# A minibinder interface on an archaeal DUF559 protein

The target was a DUF559 domain-containing protein from a Candidatus Bathyarchaeota archaeon, possibly a single domain of it: MDSTYDDMTNSERKVASYLDELSLRYVFQAPIFLLDLVDRPRIWTPDFYIPRLGVYIEVCGSEDFGERGYKFRDKVYRKNEIPIVFVHTYKDSKDWKSWLRNRIIGIHHKRESDLRKLFKVDQEHHRYADSNDDF

The starting design was an 86-residue minibinder: SEREKIVEKVMEIFIEIVKAVKAGDEKGAIKALKKLKKLRSKLKKKYGDSDDDYIEAIIDRITQLLLLYIKKYGSKELLKYLKESQ

In silico complex, binder last:
């Protein structure tokens, strides 16, 4: 019995149920270490983490996204290059399931490409070394 | 809980690394990175036979974050040390 499911909001349960449908194992409220906008170490707790794909999900339960600080959170996630999807499961007839799936796939592919570059930078001598040194 | 204690230990080391890098204290940064390597080894030994995705999430992300931070603000020697300690 997974008691974690009982701790979810209705919107979070909808997402969890869909991840189960996709056979994607997840961690609910996985901690993530990051640097905020002024480079202070913080721990945040996005709603879901999918270990196989390295993608995080924040479930957005309010129309007033900007006033709830999700815009601020997005800035911080982008600064830390954290692969995250904000899912809006409320009120409209939008097919958030198909959108979420496609978004996860796209972010996963970009993350793999970026990580491959990051681990290879010091091992390869490129003819564009000056441009790499400017990173 | 034991998970909360693990998160706190990782956070303490993360703070130590960030402080050392900001101060240009390369020896202090390497010392803190050694603490992280020891903690990661201990966690892998204790939880490596389990499917504890929570512990794996902690381990997987902290290294990637540090690679990005040290590449941007650290030295080439420190970045090399981090990459080789994986």
């Amino acid at each position: 019995m997974d008691s974690t499911y009982d701790d979810m909001t209705n919107s979070e349960r909808k997402v969890a149920s869909y991840l189960d449908e996709l056979s994607l194992r997840y961690v609910f409220q996985a901690p993530i270490f990051l640097l905020d906008l002024v480079d202070r170490p913080r721990i945040w707790t996005p709603d879901f983490y999918i270990p196989r794909l390295g993608v995080y999900i924040e479930v957005c339960g309010s129309e007033d996204f900007g006033e709830r600080g999700y815009k601020f959170r997005d800035k911080v996630y982008r600064k830390n290059e954290i692969p995250i999807v904000f899912v809006h499961t409320y009120k409209d007839s939008k097919d958030w399931k198909s959108w979420l799936r496609n978004r996860i796939i796209g972010i996963h592919h970009k993350r793999e490409s970026d990580l491959r570059k990051l681990f290879k930078v010091d091992q390869e001598h490129h003819r564009y070394a000056d441009s790499n040194d400017d990173f | 809980s034991e998970r909360e204690k693990i998160v706190e230990k990782v956070m303490e080391i993360f703070i130590e690394i960030v402080k050392a890098v900001k101060a240009g204290d390369e020896k202090g940064a390497i010392k803190a990175l050694k603490k992280l390597k020891k903690l990661r080894s201990k966690l892998k030994k204790k939880y490596g036979d389990s499917d504890d995705d929570y512990i794996e999430a902690i381990i997987d992300r902290i290294t990637q974050l540090l690679l990005l931070y040290i590449k941007k603000y650290g030295s080439k020697e420190l970045l090399k040390y981090l990459k080789e300690s994986q």

The site centered on a largely hydrophobic stretch of target strand, Ile32 to Leu35, with Pro41, Arg42 and Ile43 alongside. Loops and a helix of the target bordered it. The binder approached mainly through its first and third helices. All structures and binding outcomes described here came from computation, and none from experiment. Each variant was built on, and compared with, the best design so far, called the working design.

## The strand around target Phe33 and Leu35

The first variant combined Met11→Phe in the binder's first helix with Leu65→Ile in its third. Met11 had rested on target Phe33, Pro41, Arg42 and Ile43, and Leu65 on target Phe33 and Leu34. The pair was predicted to bind better and became the working design. Phe11 kept the same partners, while Ile65 shifted toward target Asn80 and Ile82. A rigid ring may have filled the hydrophobic patch better than methionine, although the two effects could not be separated.

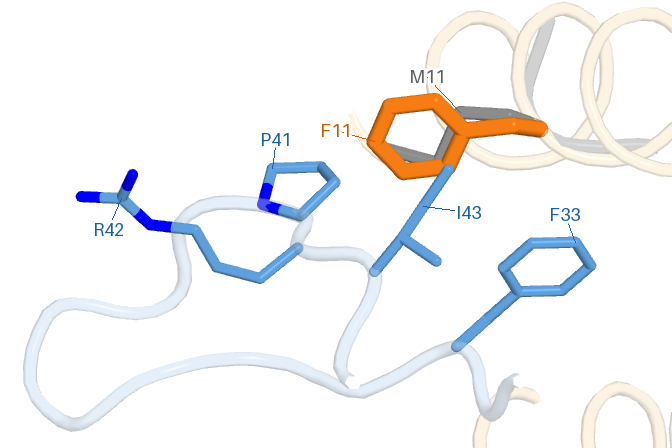
Met11→Phe beside target Phe33, Pro41, Arg42 and Ile43, with the old side chain gray, the new one orange and target residues blue. In every panel, a dashed line is a polar contact in that particular model; the text goes by what most predictions agree on, which may be fewer bonds.

Tyr69→Asp changed a third-helix residue that lay against target Leu35 and Asp39. Computed binding stayed about level, and tyrosine was retained. Asp69 lost that packing and brought a like charge near target Asp39, but binder Lys22 gained a hydrogen bond to the backbone there, which may have compensated.

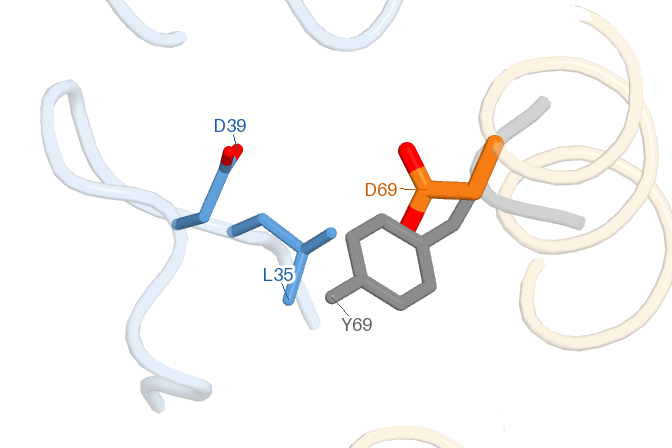
Tyr69→Asp near target Leu35 and Asp39.

Phe14→Tyr and Tyr54→Arg were made together. In the first helix, Phe14 had covered target Phe33, Leu34, Leu35 and Pro41; in the third, Tyr54 had met target Val27 and Pro31. The calculation strongly disfavored this variant, and it was discarded. The binder could not be placed reliably, so there were no new contacts to interpret. Either replacement might have put a polar group where the target offered mostly hydrocarbon.

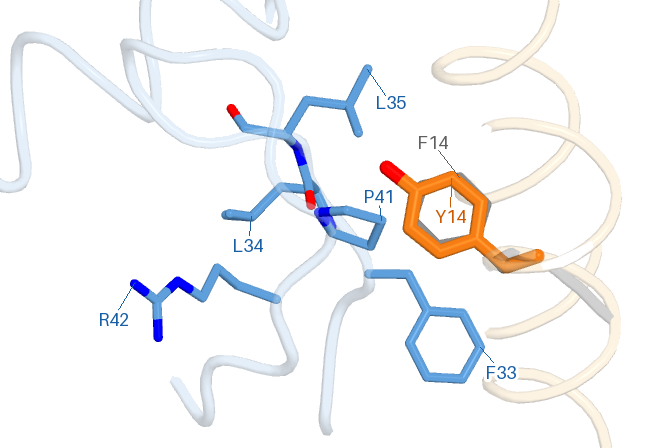
Phe14→Tyr, with the variant laid onto the earlier pose, beside target Phe33, Leu34, Leu35, Pro41 and Arg42.

Phe14→Met altered the same binder residue, on the same hydrophobic cluster, by itself. Predicted binding hardly moved, and phenylalanine stayed. Methionine reached all the former partners, though binder Val18 lost touch with target Leu35. A sizeable nonpolar side chain apparently sufficed here, even without a ring.

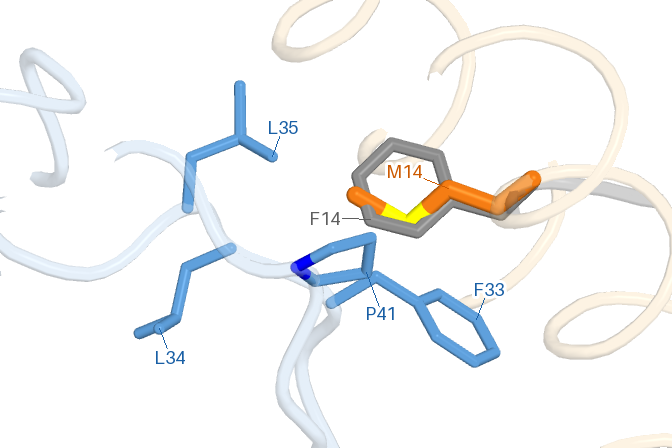
Phe14→Met against target Phe33, Leu34, Leu35 and Pro41.

## Between the strand and the target's Asn80–Ile82 segment

Phe14→Tyr was next paired with Ile65→Tyr, changing both the binder's ring on the strand and its contact with target Asn80 and Ile82. This variant was predicted to bind far more weakly and was dropped. Tyr14 no longer reached target Leu35. Tyr65 lay on target Ile32 and Ile82 and hydrogen-bonded to target Tyr56, while binder Ile58 came away from target Phe33. Tyr14 was common to this variant and the one with Arg54, which cast suspicion on its hydroxyl without isolating it.

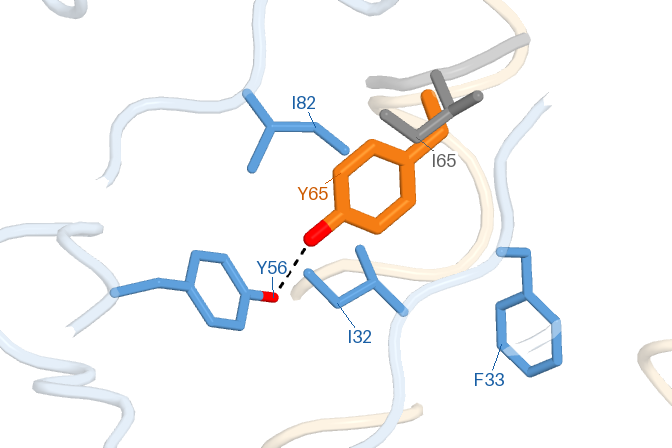
Ile65→Tyr, with the old binder laid onto the new pose, among target Ile32, Phe33, Tyr56 and Ile82.

Leu68→Tyr enlarged a third-helix side chain that touched target Asn80 and Glu81. The calculation showed no clear preference, so leucine remained. Tyrosine met the same residues, suggesting that this polar rim had room for a ring but little to offer it.

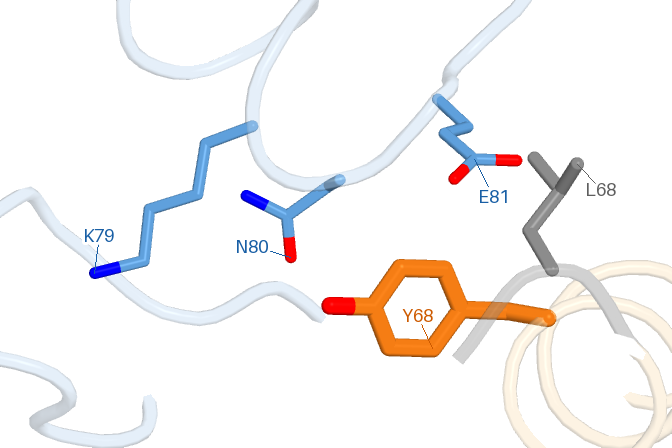
Leu68→Tyr, with the old binder laid onto the new pose, near target Lys79, Asn80 and Glu81.

Phe11→Arg put a charge in place of the binder ring that sat on target Phe33, Pro41, Arg42 and Ile43. Computed binding went down, and Phe11 was kept. Arginine still touched target Phe33 and Ile43 but lost Pro41 and Arg42. A positive group was probably ill-suited to a hydrophobic patch that already adjoined an arginine.

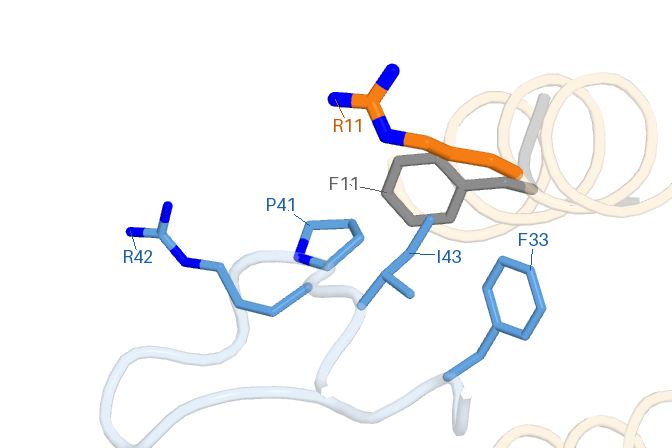
Phe11→Arg beside target Phe33, Pro41, Arg42 and Ile43.

## The target helix at Arg111 and the loop at Pro31

Asp51→Gln and Gln64→Glu changed two third-helix residues, neither of which had a lasting contact with the target. The variant was favored by the calculation and took over as the working design. Gln51 remained unengaged, whereas Glu64 formed a salt bridge with target Arg111 and leaned on Leu115. That charge pairing was the likelier source of the gain, though this variant alone could not establish it.

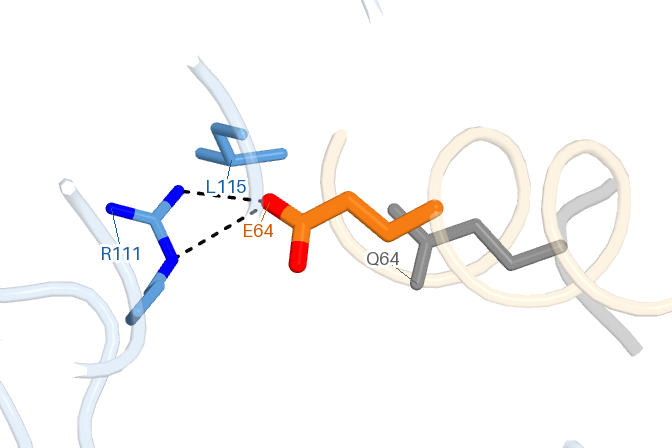
Gln64→Glu facing target Arg111 and Leu115.

Ile15→Thr, at a first-helix contact with target Pro41, came together with Glu64→Pro, at the salt bridge to target Arg111. Predicted binding was essentially unchanged, and neither replacement was adopted. Thr15 still touched the target proline, but Pro64 held no stable contact. Since proline also tends to disturb helices, the contacts did not explain the lack of a penalty.

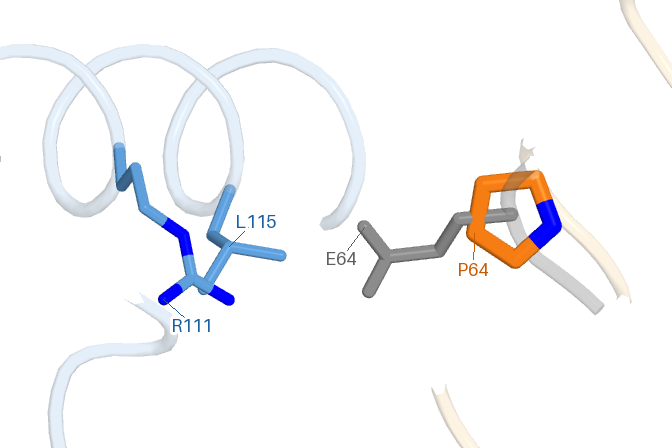
Glu64→Pro near target Arg111 and Leu115.

Tyr54→Ile and Tyr69→Glu removed binder rings from target Val27 and Pro31 and from target Leu35, respectively. The result was predicted to bind worse and was set aside. Ile54 kept the old partners and added target Ala30, Glu69 had no persistent partner, and binder Arg61 left target Ile32 and Tyr56. Because aspartate had been tolerated at position 69, losing the ring at 54 may have mattered more, but this was not tested separately.

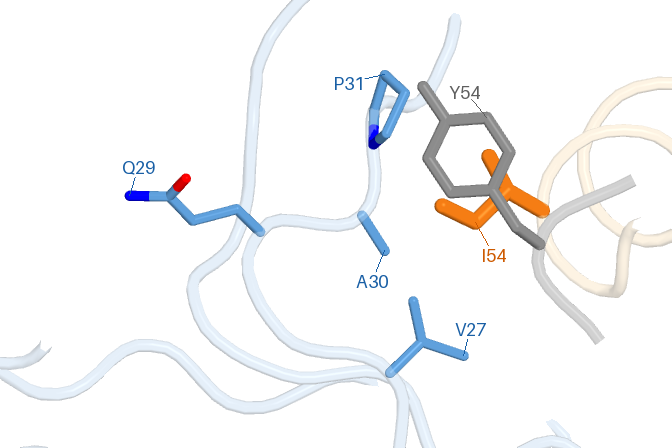
Tyr54→Ile along target Val27, Gln29, Ala30 and Pro31.

## Target Leu35, Asp39 and Leu118

Ile65→Phe replaced a binder residue that now only grazed target Phe33, Asn80 and Ile82. With this single replacement the binder was predicted to bind more tightly, and it became the working design. Phe65 packed against target Leu35 and Asn80, and binder Lys22 gained a salt bridge with target Asp39. The ring probably spanned a gap that isoleucine had left. Tyr65 had settled differently, but in the company of Tyr14, so the two rings could not be compared cleanly.

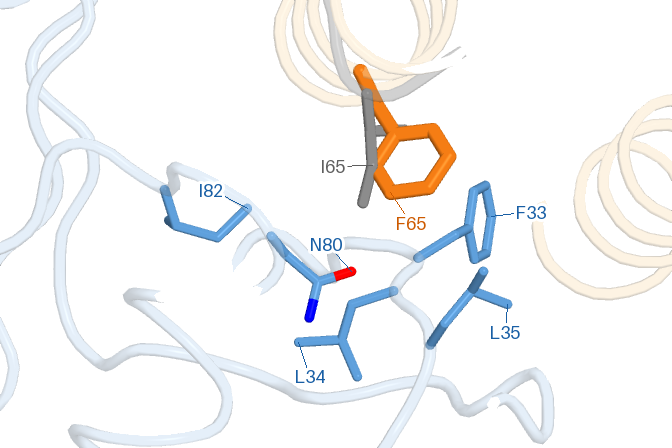
Ile65→Phe among target Phe33, Leu34, Leu35, Asn80 and Ile82.

Val10→Met in the first helix was combined with Leu67→Glu in the third. The valine had touched target Phe33, and the leucine target Leu118. Computed binding fell, and both original residues were retained. Met10 stayed on target Phe33, but Glu67 lost hold of the target, and binder Phe14 and Lys22 gave up contacts with target Leu35 and Asp39, respectively. Crowding by methionine or the lost leucine packing could have been responsible.

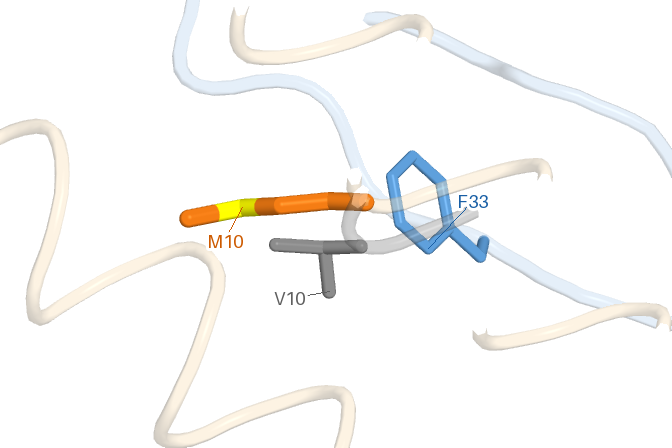
Val10→Met against target Phe33.

Lys22→Arg preserved the charge of a first-helix residue that engaged target Asp39 through packing, a salt bridge and a backbone hydrogen bond. The two designs were predicted to bind about equally, and lysine stayed. Arg22 merely brushed target Leu35 and Asp39, suggesting that the precise interactions at this edge contributed little.

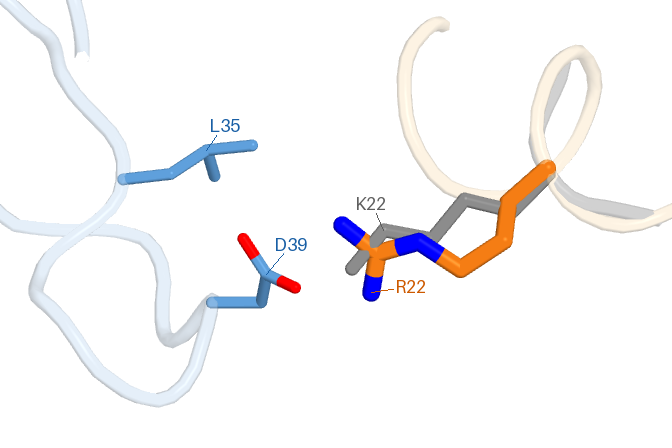
Lys22→Arg near target Leu35 and Asp39.

## Around target Tyr49, Arg111 and Pro41

Ala57→Trp and Lys71→Phe introduced rings into the binder's third helix, where alanine had met target Tyr49 and lysine had lain on target Leu118. The calculation disfavored the pair, which was not carried forward. Trp57 extended to target Ala30 and Pro31, and Phe71 stayed on Leu118. However, binder Asp53 lost its salt bridge with target Arg25, both it and binder Tyr54 left target Val27, and binder Arg61 approached the like-charged target Arg111. Tryptophan may have wedged this end of the helix away, though its effect was not isolated.

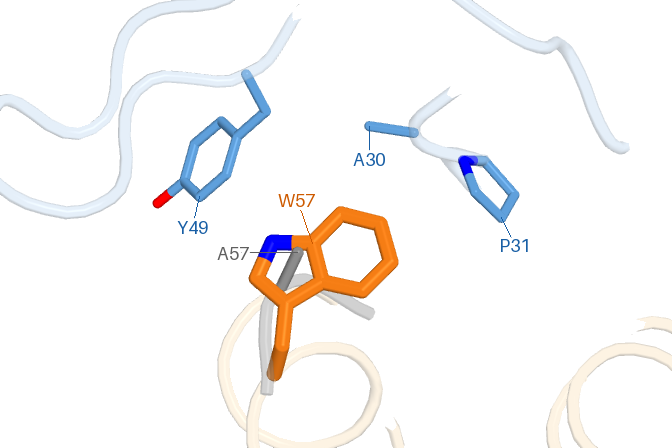
Ala57→Trp beside target Ala30, Pro31 and Tyr49.

Glu64→Ala shortened the binder side chain that paired with target Arg111 and packed on Leu115. Weaker binding was predicted, so glutamate remained. Alanine kept neither contact, supporting a contribution from Glu64 itself. The neutral outcome with Pro64 and Thr15 nevertheless suggested that the salt bridge was not indispensable in every setting.

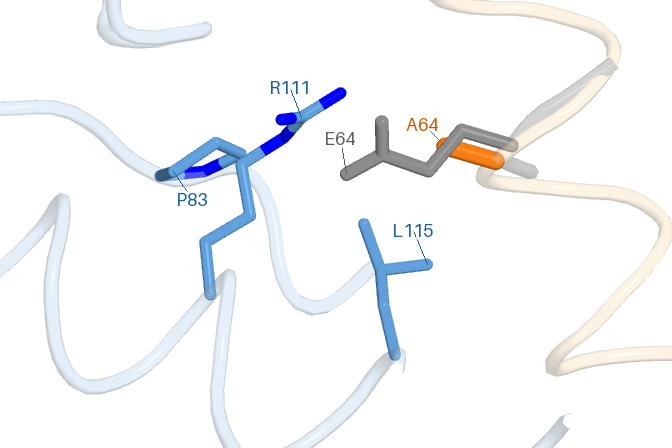
Glu64→Ala near target Pro83, Arg111 and Leu115.

Ile15→Val trimmed the binder's contact with target Pro41. Computed binding held about steady, and isoleucine was kept. Valine still reached the proline, as threonine had, so a small branched side chain seemed enough.

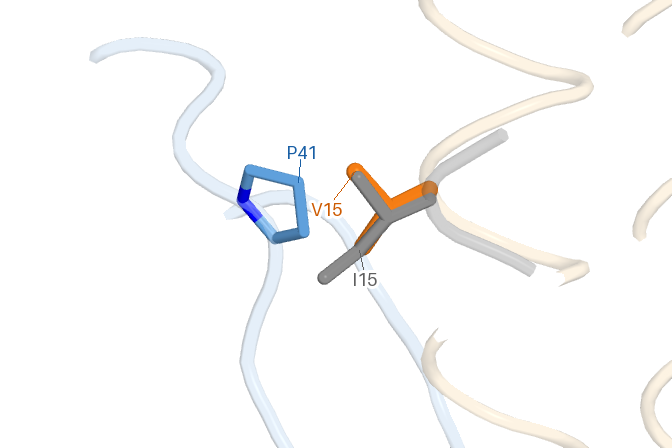
Ile15→Val against target Pro41.

## What the target wants from a binder

The best design carried Met11→Phe, Asp51→Gln, Gln64→Glu and Leu65→Phe, the last by way of isoleucine. It had a confidently modelled interface and was predicted to bind far better than the starting design.

Its sequence was: SEREKIVEKVFEIFIEIVKAVKAGDEKGAIKALKKLKKLRSKLKKKYGDSQDDYIEAIIDRITEFLLLYIKKYGSKELLKYLKESQ

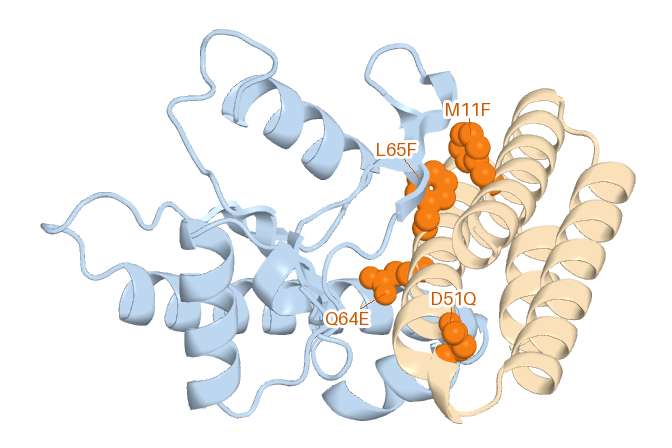
The final complex, with the target pale blue, the binder pale orange and side chains that differ from the start shown as orange spheres.

The predictions favored a hydrophobic core over target Phe33, Leu35 and Pro41. On the binder, this meant phenylalanine at 11, phenylalanine or methionine at 14, and phenylalanine at 65, reaching toward target Asn80. Beside that core, they favored glutamate at binder position 64, opposite target Arg111. The best design also retained Val10, Tyr54, Ala57 and Leu67, although these were only ever replaced as part of a pair. Binder positions 15, 22, 68 and 69 tolerated changes without a predicted gain.

The clearest replacements to avoid were arginine at 11 and alanine at 64, each disfavored on its own. Paired variants also argued, less directly, against tyrosine at 14, added bulk at 57 and an acidic residue opposite target Leu118. Overall, the calculation favored nonpolar side chains fitted to the central strand, with a complementary charge at the rim.